The starting design was a 63-residue minibinder of three helices, set against a PadR family transcriptional regulator from Desulfonatronum.

Target sequence: MPPGKSSTEVSSDKGSGQGKAERYMKPSLLLALREGRARYGYDLLTTIQEYGFVQGKAPPGMVYRHLRQLEEEGLVTSSWQTEDAGPAKRVYEITADGLDALTGWTEFMEQQAQCLLRFVERYRGLS

Starting binder: SNEERQLELFLAIMREIRRMIRRLREEGSPEARQLVRRLYAKQAYLMMKYPDFADEYFDELAQ

The binder's helix 2 lay along the target helix bearing Asp100, Gly104, Trp105 and Phe108, meeting it with Arg33, Arg37, Tyr40, Ala44 and Met48, among others. Helix 1 offered arginines to the target's Glu73, Asp97 and Asp100, while helix 3 reached its Arg65 and Gln69. All structures and outcomes here were computed, and none was checked by experiment.

## Step 1: Arg33→Gln and Asp52→Glu

Here is what Arg33→Gln with Asp52→Glu did to the binder: it lowered predicted affinity. Gln33 gave up the salt bridge to the target's Asp100, while Glu52 newly leaned against the target's Lys14. The binder's Ala41 and Phe58 also lost contacts. Neither change could be blamed separately, and both were discarded.

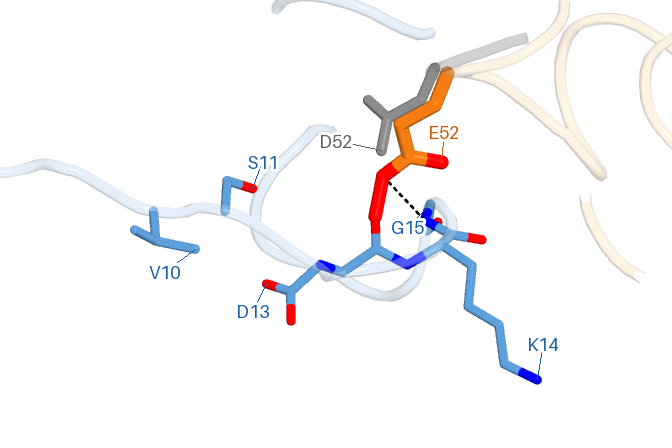
Asp52→Glu near the target's Asp13 and Lys14, with the old side chain gray, the new one orange and target residues blue. These views use one predicted model apiece and draw its polar contacts as dashes; the description keeps to bonds found in a majority of the models.

## Step 2: Arg38→Glu and Tyr40→His

By the model's reckoning, the Arg38→Glu, Tyr40→His variant was a weaker binder than the running best. Position 38 made no lasting contact either way. Tyr40 had covered the target's Asp100, Ala101, Gly104 and Trp105; His40 hydrogen-bonded to Asp97 but no longer reached Gly104 or Trp105. The smaller, more polar ring may have suited this surface less well.

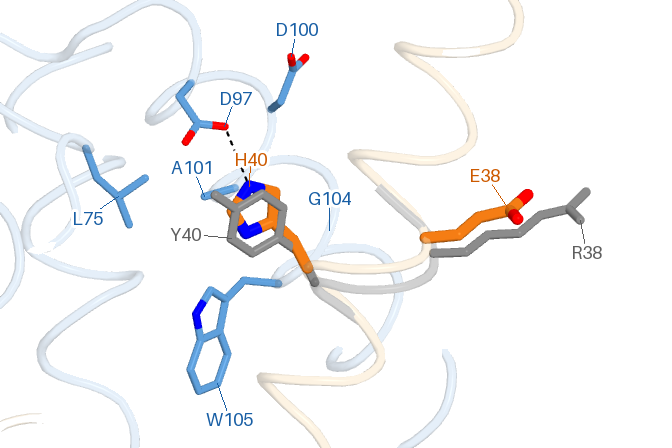
Tyr40→His, made with Arg38→Glu, among the target's Asp97, Asp100, Ala101 and Trp105.

## Step 3: Asp59→Lys

In the modelled complex, Asp59→Lys was an affinity-reducing change. Asp59 had hydrogen-bonded to the target's Gln69, whereas Lys59 found no partner. The binder's Asp55 also lost its salt bridge to the target's Arg65. A positive charge was probably unwelcome near that arginine.

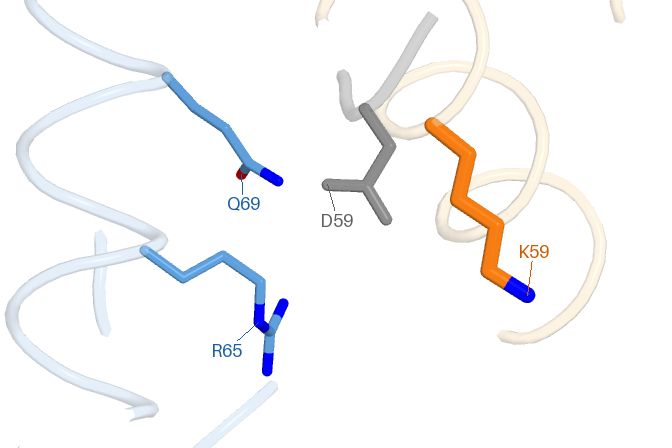
Asp59→Lys beside the target's Arg65 and Gln69.

## Step 4: Val36→Arg

Val36→Arg left predicted affinity about where it was. Valine had only grazed the target's Asp100, and arginine formed a salt bridge with it. The binder's Arg25, Arg33 and Arg37 already paired with that aspartate, so another positive charge may have had little to add. Valine stayed.

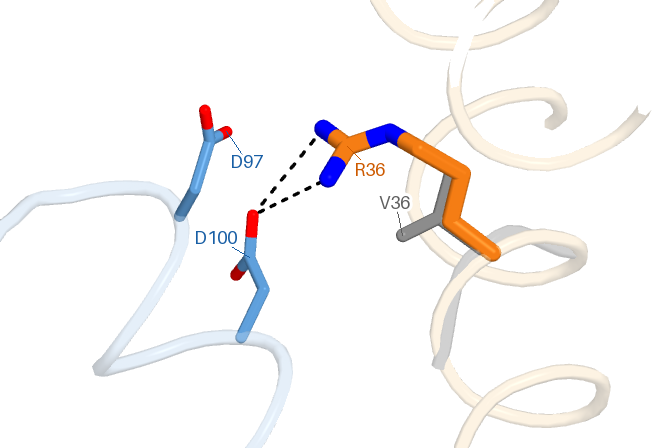
Val36→Arg beside the target's Asp97 and Asp100.

## Step 5: Arg25→His and Tyr45→Leu

The model rated the Arg25→His, Tyr45→Leu variant a weaker binder than the running best. His25 still touched the target's Asp97 but, being shorter and mostly uncharged, lost the salt bridges to Asp97 and Asp100. Leu45 met the target's Phe108 as tyrosine had. The lost charge pairing was the likelier cause, though it was not tested alone.

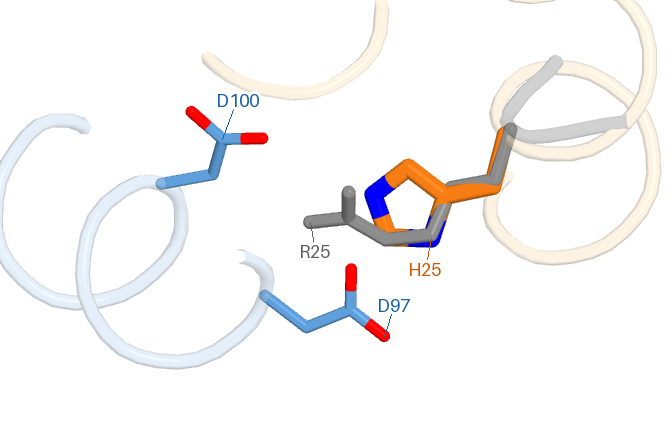
Arg25→His beside the target's Asp97 and Asp100.

## Step 6: Val36→Ile and Met48→Phe

Together, Val36→Ile and Met48→Phe were predicted to enhance affinity, and the variant became the running best. Ile36, like valine, only brushed the target's Asp100. Phe48 kept methionine's backbone hydrogen bond to the target's Arg23 and its contacts with Arg23, Tyr24, Phe108 and Met109. Unchanged partners left the gain unexplained, although a rigid ring might have filled this largely hydrophobic site better.

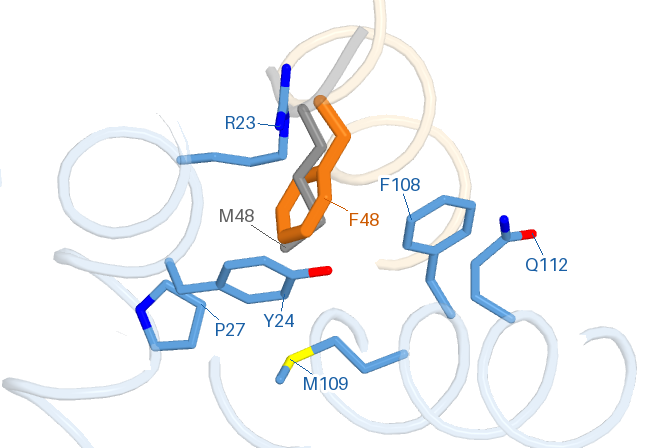
Met48→Phe among the target's Arg23, Tyr24, Phe108 and Met109.

## Step 7: Met47→Gln

Here is what Met47→Gln did: it raised predicted affinity, and it was carried forward. Glutamine preserved methionine's contact with the target's Trp105, and its amide added a hydrogen bond to the target's Lys26, a plausible source of the gain.

The binder also settled into a different position. Its Tyr40 traded the target's Gly104 and Trp105 for Leu75, its Phe48 reached Gln112, and its Arg18 lost a salt bridge to Glu73.

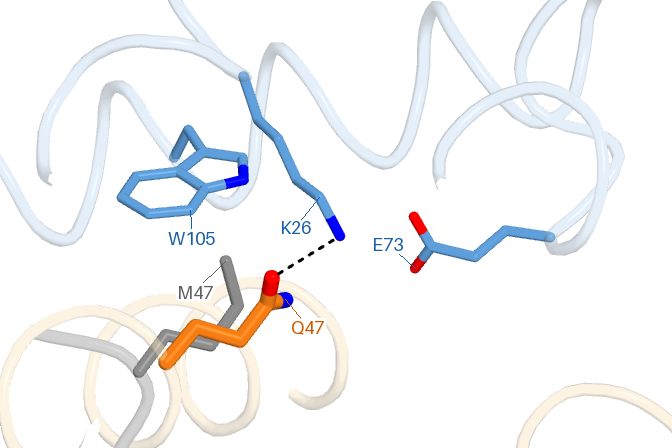
Met47→Gln beside the target's Lys26, Glu73 and Trp105.

## Step 8: Arg37→Ile and Tyr45→Glu

By the model's reckoning, the Arg37→Ile, Tyr45→Glu variant was a stronger binder than the running best, which it replaced. Ile37 stayed against the target's Asp100 and Thr103 without arginine's salt bridge. Glu45 kept the contact with the target's Phe108, and the binder's Ala62 newly met the target's Glu72. The credit could not be divided, but that salt bridge was evidently dispensable here.

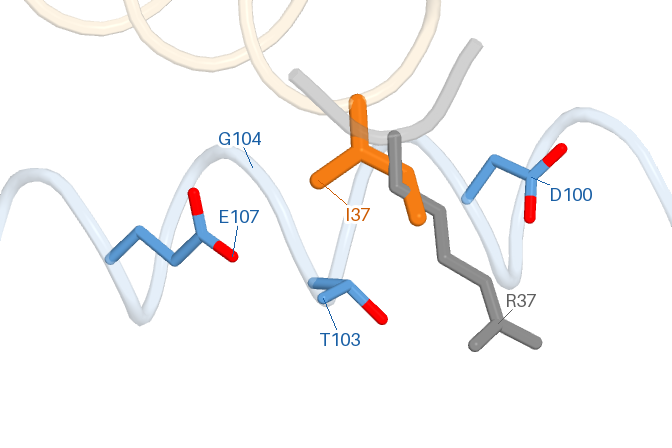
Arg37→Ile beside the target's Asp100 and Thr103.

## Step 9: Ala44→Leu

For the modelled complex, Ala44→Leu was a strongly affinity-reducing change. Alanine had sat against the target's Trp105 and Phe108, and leucine extended to Met109 as well. Despite new hydrogen bonds to Trp105 elsewhere, the binder's Gln47 lost hold of the target's Lys26 and Trp105, and Phe48 lost its backbone hydrogen bond to Arg23. The extra bulk probably pushed these neighbors away.

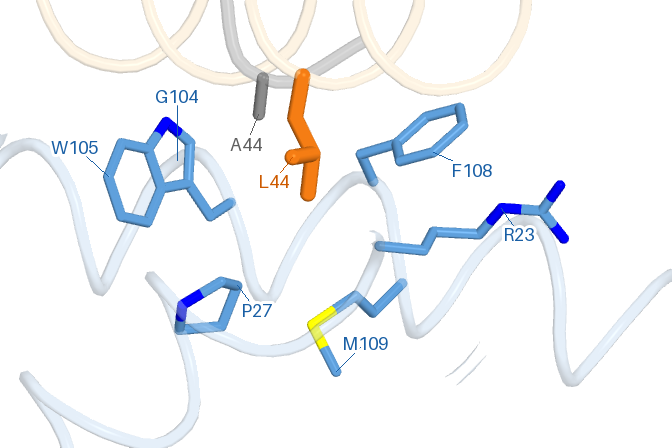
Ala44→Leu among the target's Trp105, Phe108 and Met109.

## Step 10: Ala44→Ile

Ala44→Ile lowered predicted affinity sharply. Isoleucine added the target's Gly104 to alanine's contacts, but the binder's Gln47 again parted from Lys26 and Trp105, and its Phe48 from Gln112. Two differently branched side chains had produced similar losses, suggesting a shortage of room. Alanine stayed.

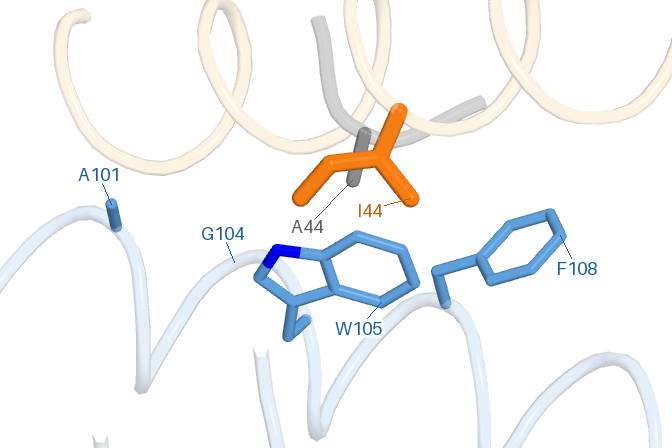
Ala44→Ile against the target's Gly104, Trp105 and Phe108.

## Step 11: Gln47→Phe

The model judged the Gln47→Phe variant a far weaker binder than the running best. The ring could not hydrogen-bond to the target's Lys26 and did not stay against Trp105 either. The binder moved, its Tyr40 leaving the target's Leu75 and its Phe48 leaving Tyr24 and Gln112. The site apparently favored a slimmer, flexible side chain.

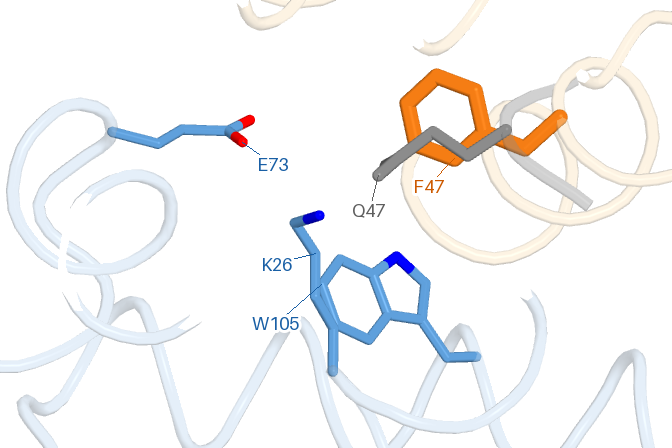
Gln47→Phe near the target's Lys26, Glu73 and Trp105.

## Step 12: Arg33→Gln and Gln47→Tyr

In the complex, Arg33→Gln with Gln47→Tyr was predicted to reduce affinity greatly. Gln33 replaced a salt bridge to the target's Asp100 with a hydrogen bond. Tyr47 touched the target's Trp105 but, despite its hydroxyl, lost the bond to Lys26. The resemblance to step 11 pointed toward the ring at position 47.

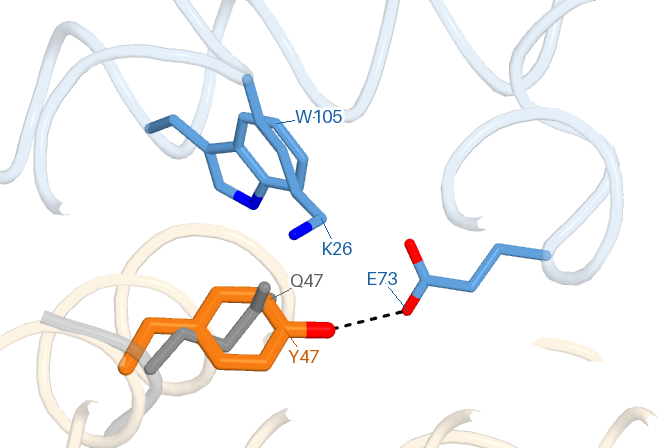
Gln47→Tyr near the target's Lys26, Glu73 and Trp105.

## Step 13: Leu9→Ser and Arg33→Leu

Here is what Leu9→Ser with Arg33→Leu did: it kept predicted affinity about the same. Position 9 had no persistent partner before or after. Leu33 lost the salt bridge and scarcely reached the target's Asp100, so that pairing seemed unnecessary in this design. Neither change was kept.

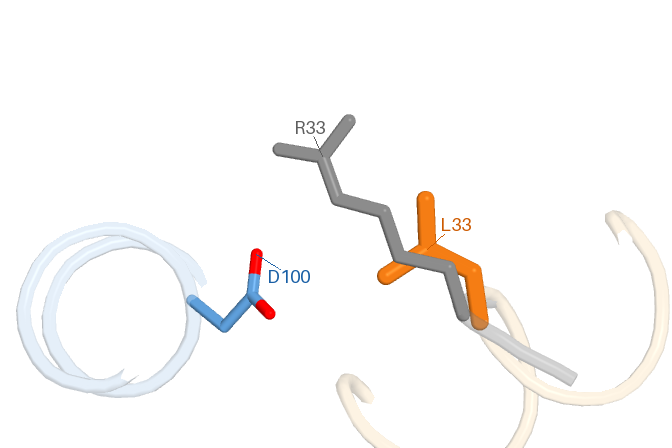
Arg33→Leu near the target's Asp100.

## Step 14: Leu9→Gln

By the model's reckoning, the Leu9→Gln variant was about as good a binder as the running best. Neither side chain engaged the target consistently, which probably explained the indifference to polarity. Leucine remained.

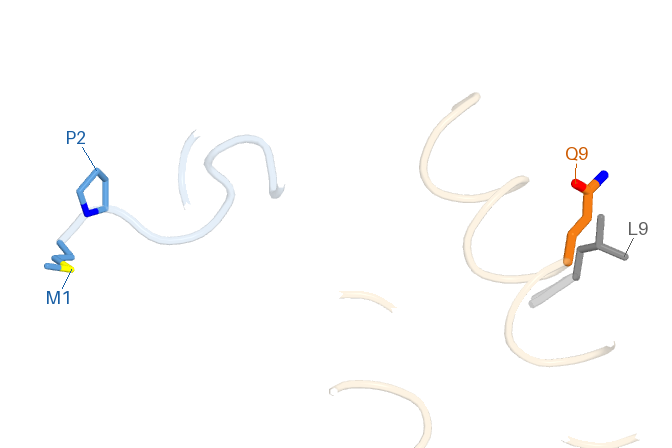
Leu9→Gln with the target's Met1 and Pro2.

## Step 15: Ala41→Arg

In the modelled complex, Ala41→Arg was an affinity-neutral change and was not adopted. Arginine kept alanine's contact with the target's Gly104, reached Phe108 and formed a salt bridge with Glu107. There was evidently room here, but desolvating and ordering a long charged side chain may have cost what the new contacts gained.

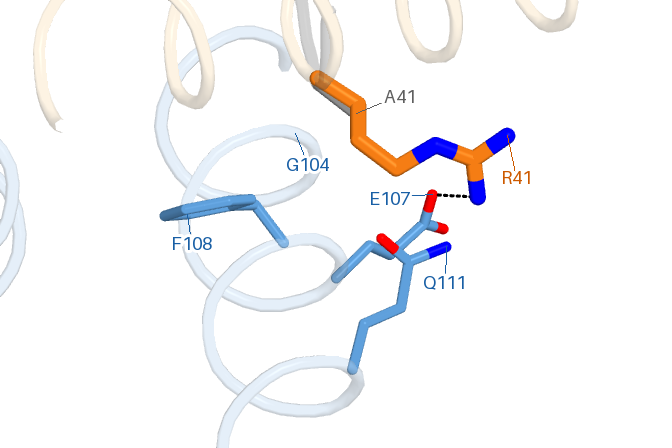
Ala41→Arg beside the target's Gly104, Glu107 and Phe108.

## Step 16: Arg33→Gln and Tyr40→Phe

Arg33→Gln with Tyr40→Phe left predicted affinity essentially unchanged, and the running best stood. Gln33 again exchanged its predecessor's salt bridge for a hydrogen bond to the target's Asp100. Phe40 covered the target's Leu75, Asp100 and Ala101 just as tyrosine had, so the hydroxyl seemed expendable. Tolerance of Gln33 here also strengthened the case against Tyr47 in step 12.

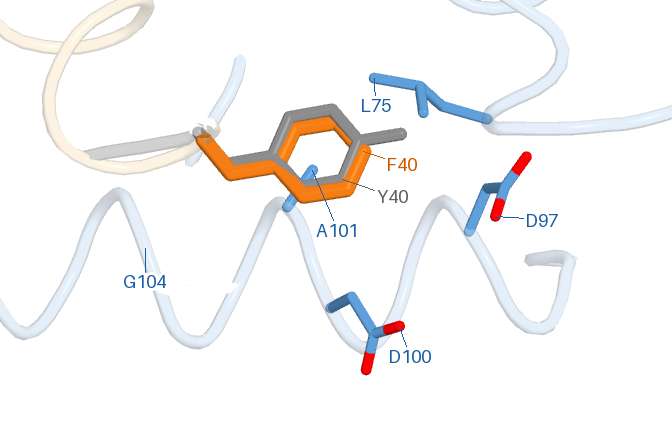
Tyr40→Phe among the target's Leu75, Asp100 and Ala101.

## Step 17: Phe58→Leu

The model made the Phe58→Leu variant a weaker binder than the running best. Leucine touched the same target residues, Gln69 and Glu73, while the binder's Phe48 lost contact with the target's Gln112. The broader ring may have braced helix 3 better, though the contacts explained little.

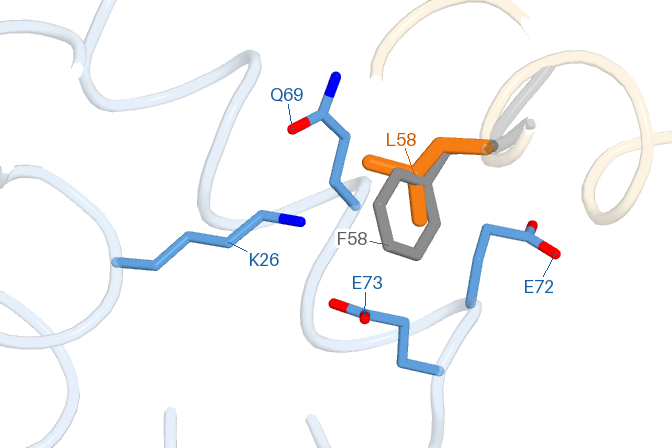
Phe58→Leu beside the target's Gln69 and Glu73.

## Step 18: Ile13→Ser and Ile36→Tyr

For the complex, Ile13→Ser with Ile36→Tyr was predicted to be affinity-neutral, and neither was kept. Position 13 stayed clear of the target. Tyr36 rested on and hydrogen-bonded to the target's Asp100, which isoleucine had hardly reached, but the binder's Tyr40 lost the target's Leu75. As in step 4, closer contact from position 36 brought no evident benefit.

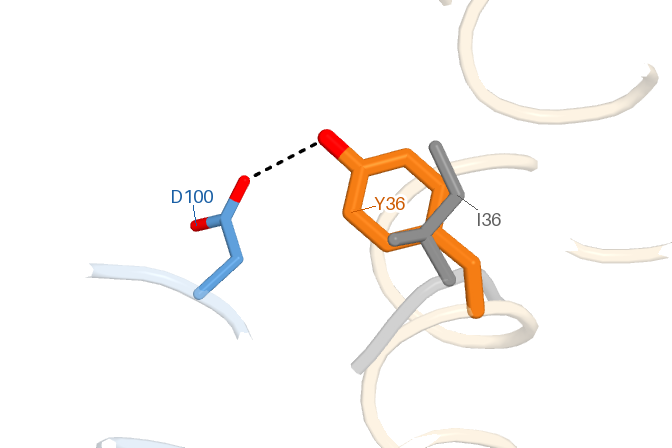
Ile36→Tyr beside the target's Asp100.

## What the target wanted

The overall best design came from step 8 and carried Val36→Ile, Arg37→Ile, Tyr45→Glu, Met47→Gln and Met48→Phe. It was predicted to bind far better than the start, with a confidently modelled interface.

Final binder: SNEERQLELFLAIMREIRRMIRRLREEGSPEARQLIIRLYAKQAELQFKYPDFADEYFDELAQ

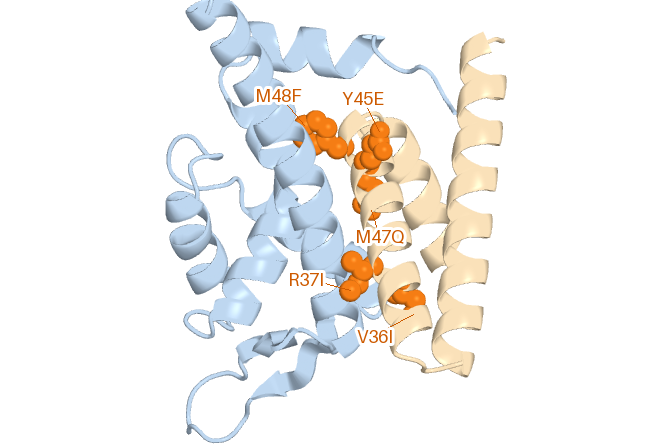
The final complex, with the target pale blue, the binder pale orange and side chains that differ from the start as orange spheres.

On helix 2, the predictions favored a small Ala44 against the target's Trp105 and Phe108, and a slender, polar Gln47 reaching its Lys26. They also favored a tyrosine or phenylalanine at binder position 40, over the target's Leu75 and Ala101. Phe48, among the target's Arg23, Tyr24 and Phe108, belonged to a favored pair of changes, as did Ile37 and Glu45, so their individual worth remained uncertain.

Around that core, the predictions supported keeping the binder's Phe58 against the target's Gln69 and Glu73 and, less certainly, Arg25 opposite its Asp97 and Asp100. Binder positions 9, 13, 33, 36 and 41 appeared tolerant, and extra salt bridges from 36 or 41 bought no predicted gain. The changes to avoid were lysine at 59, near the target's Arg65, and above all bulk at 44 or an aromatic ring at 47.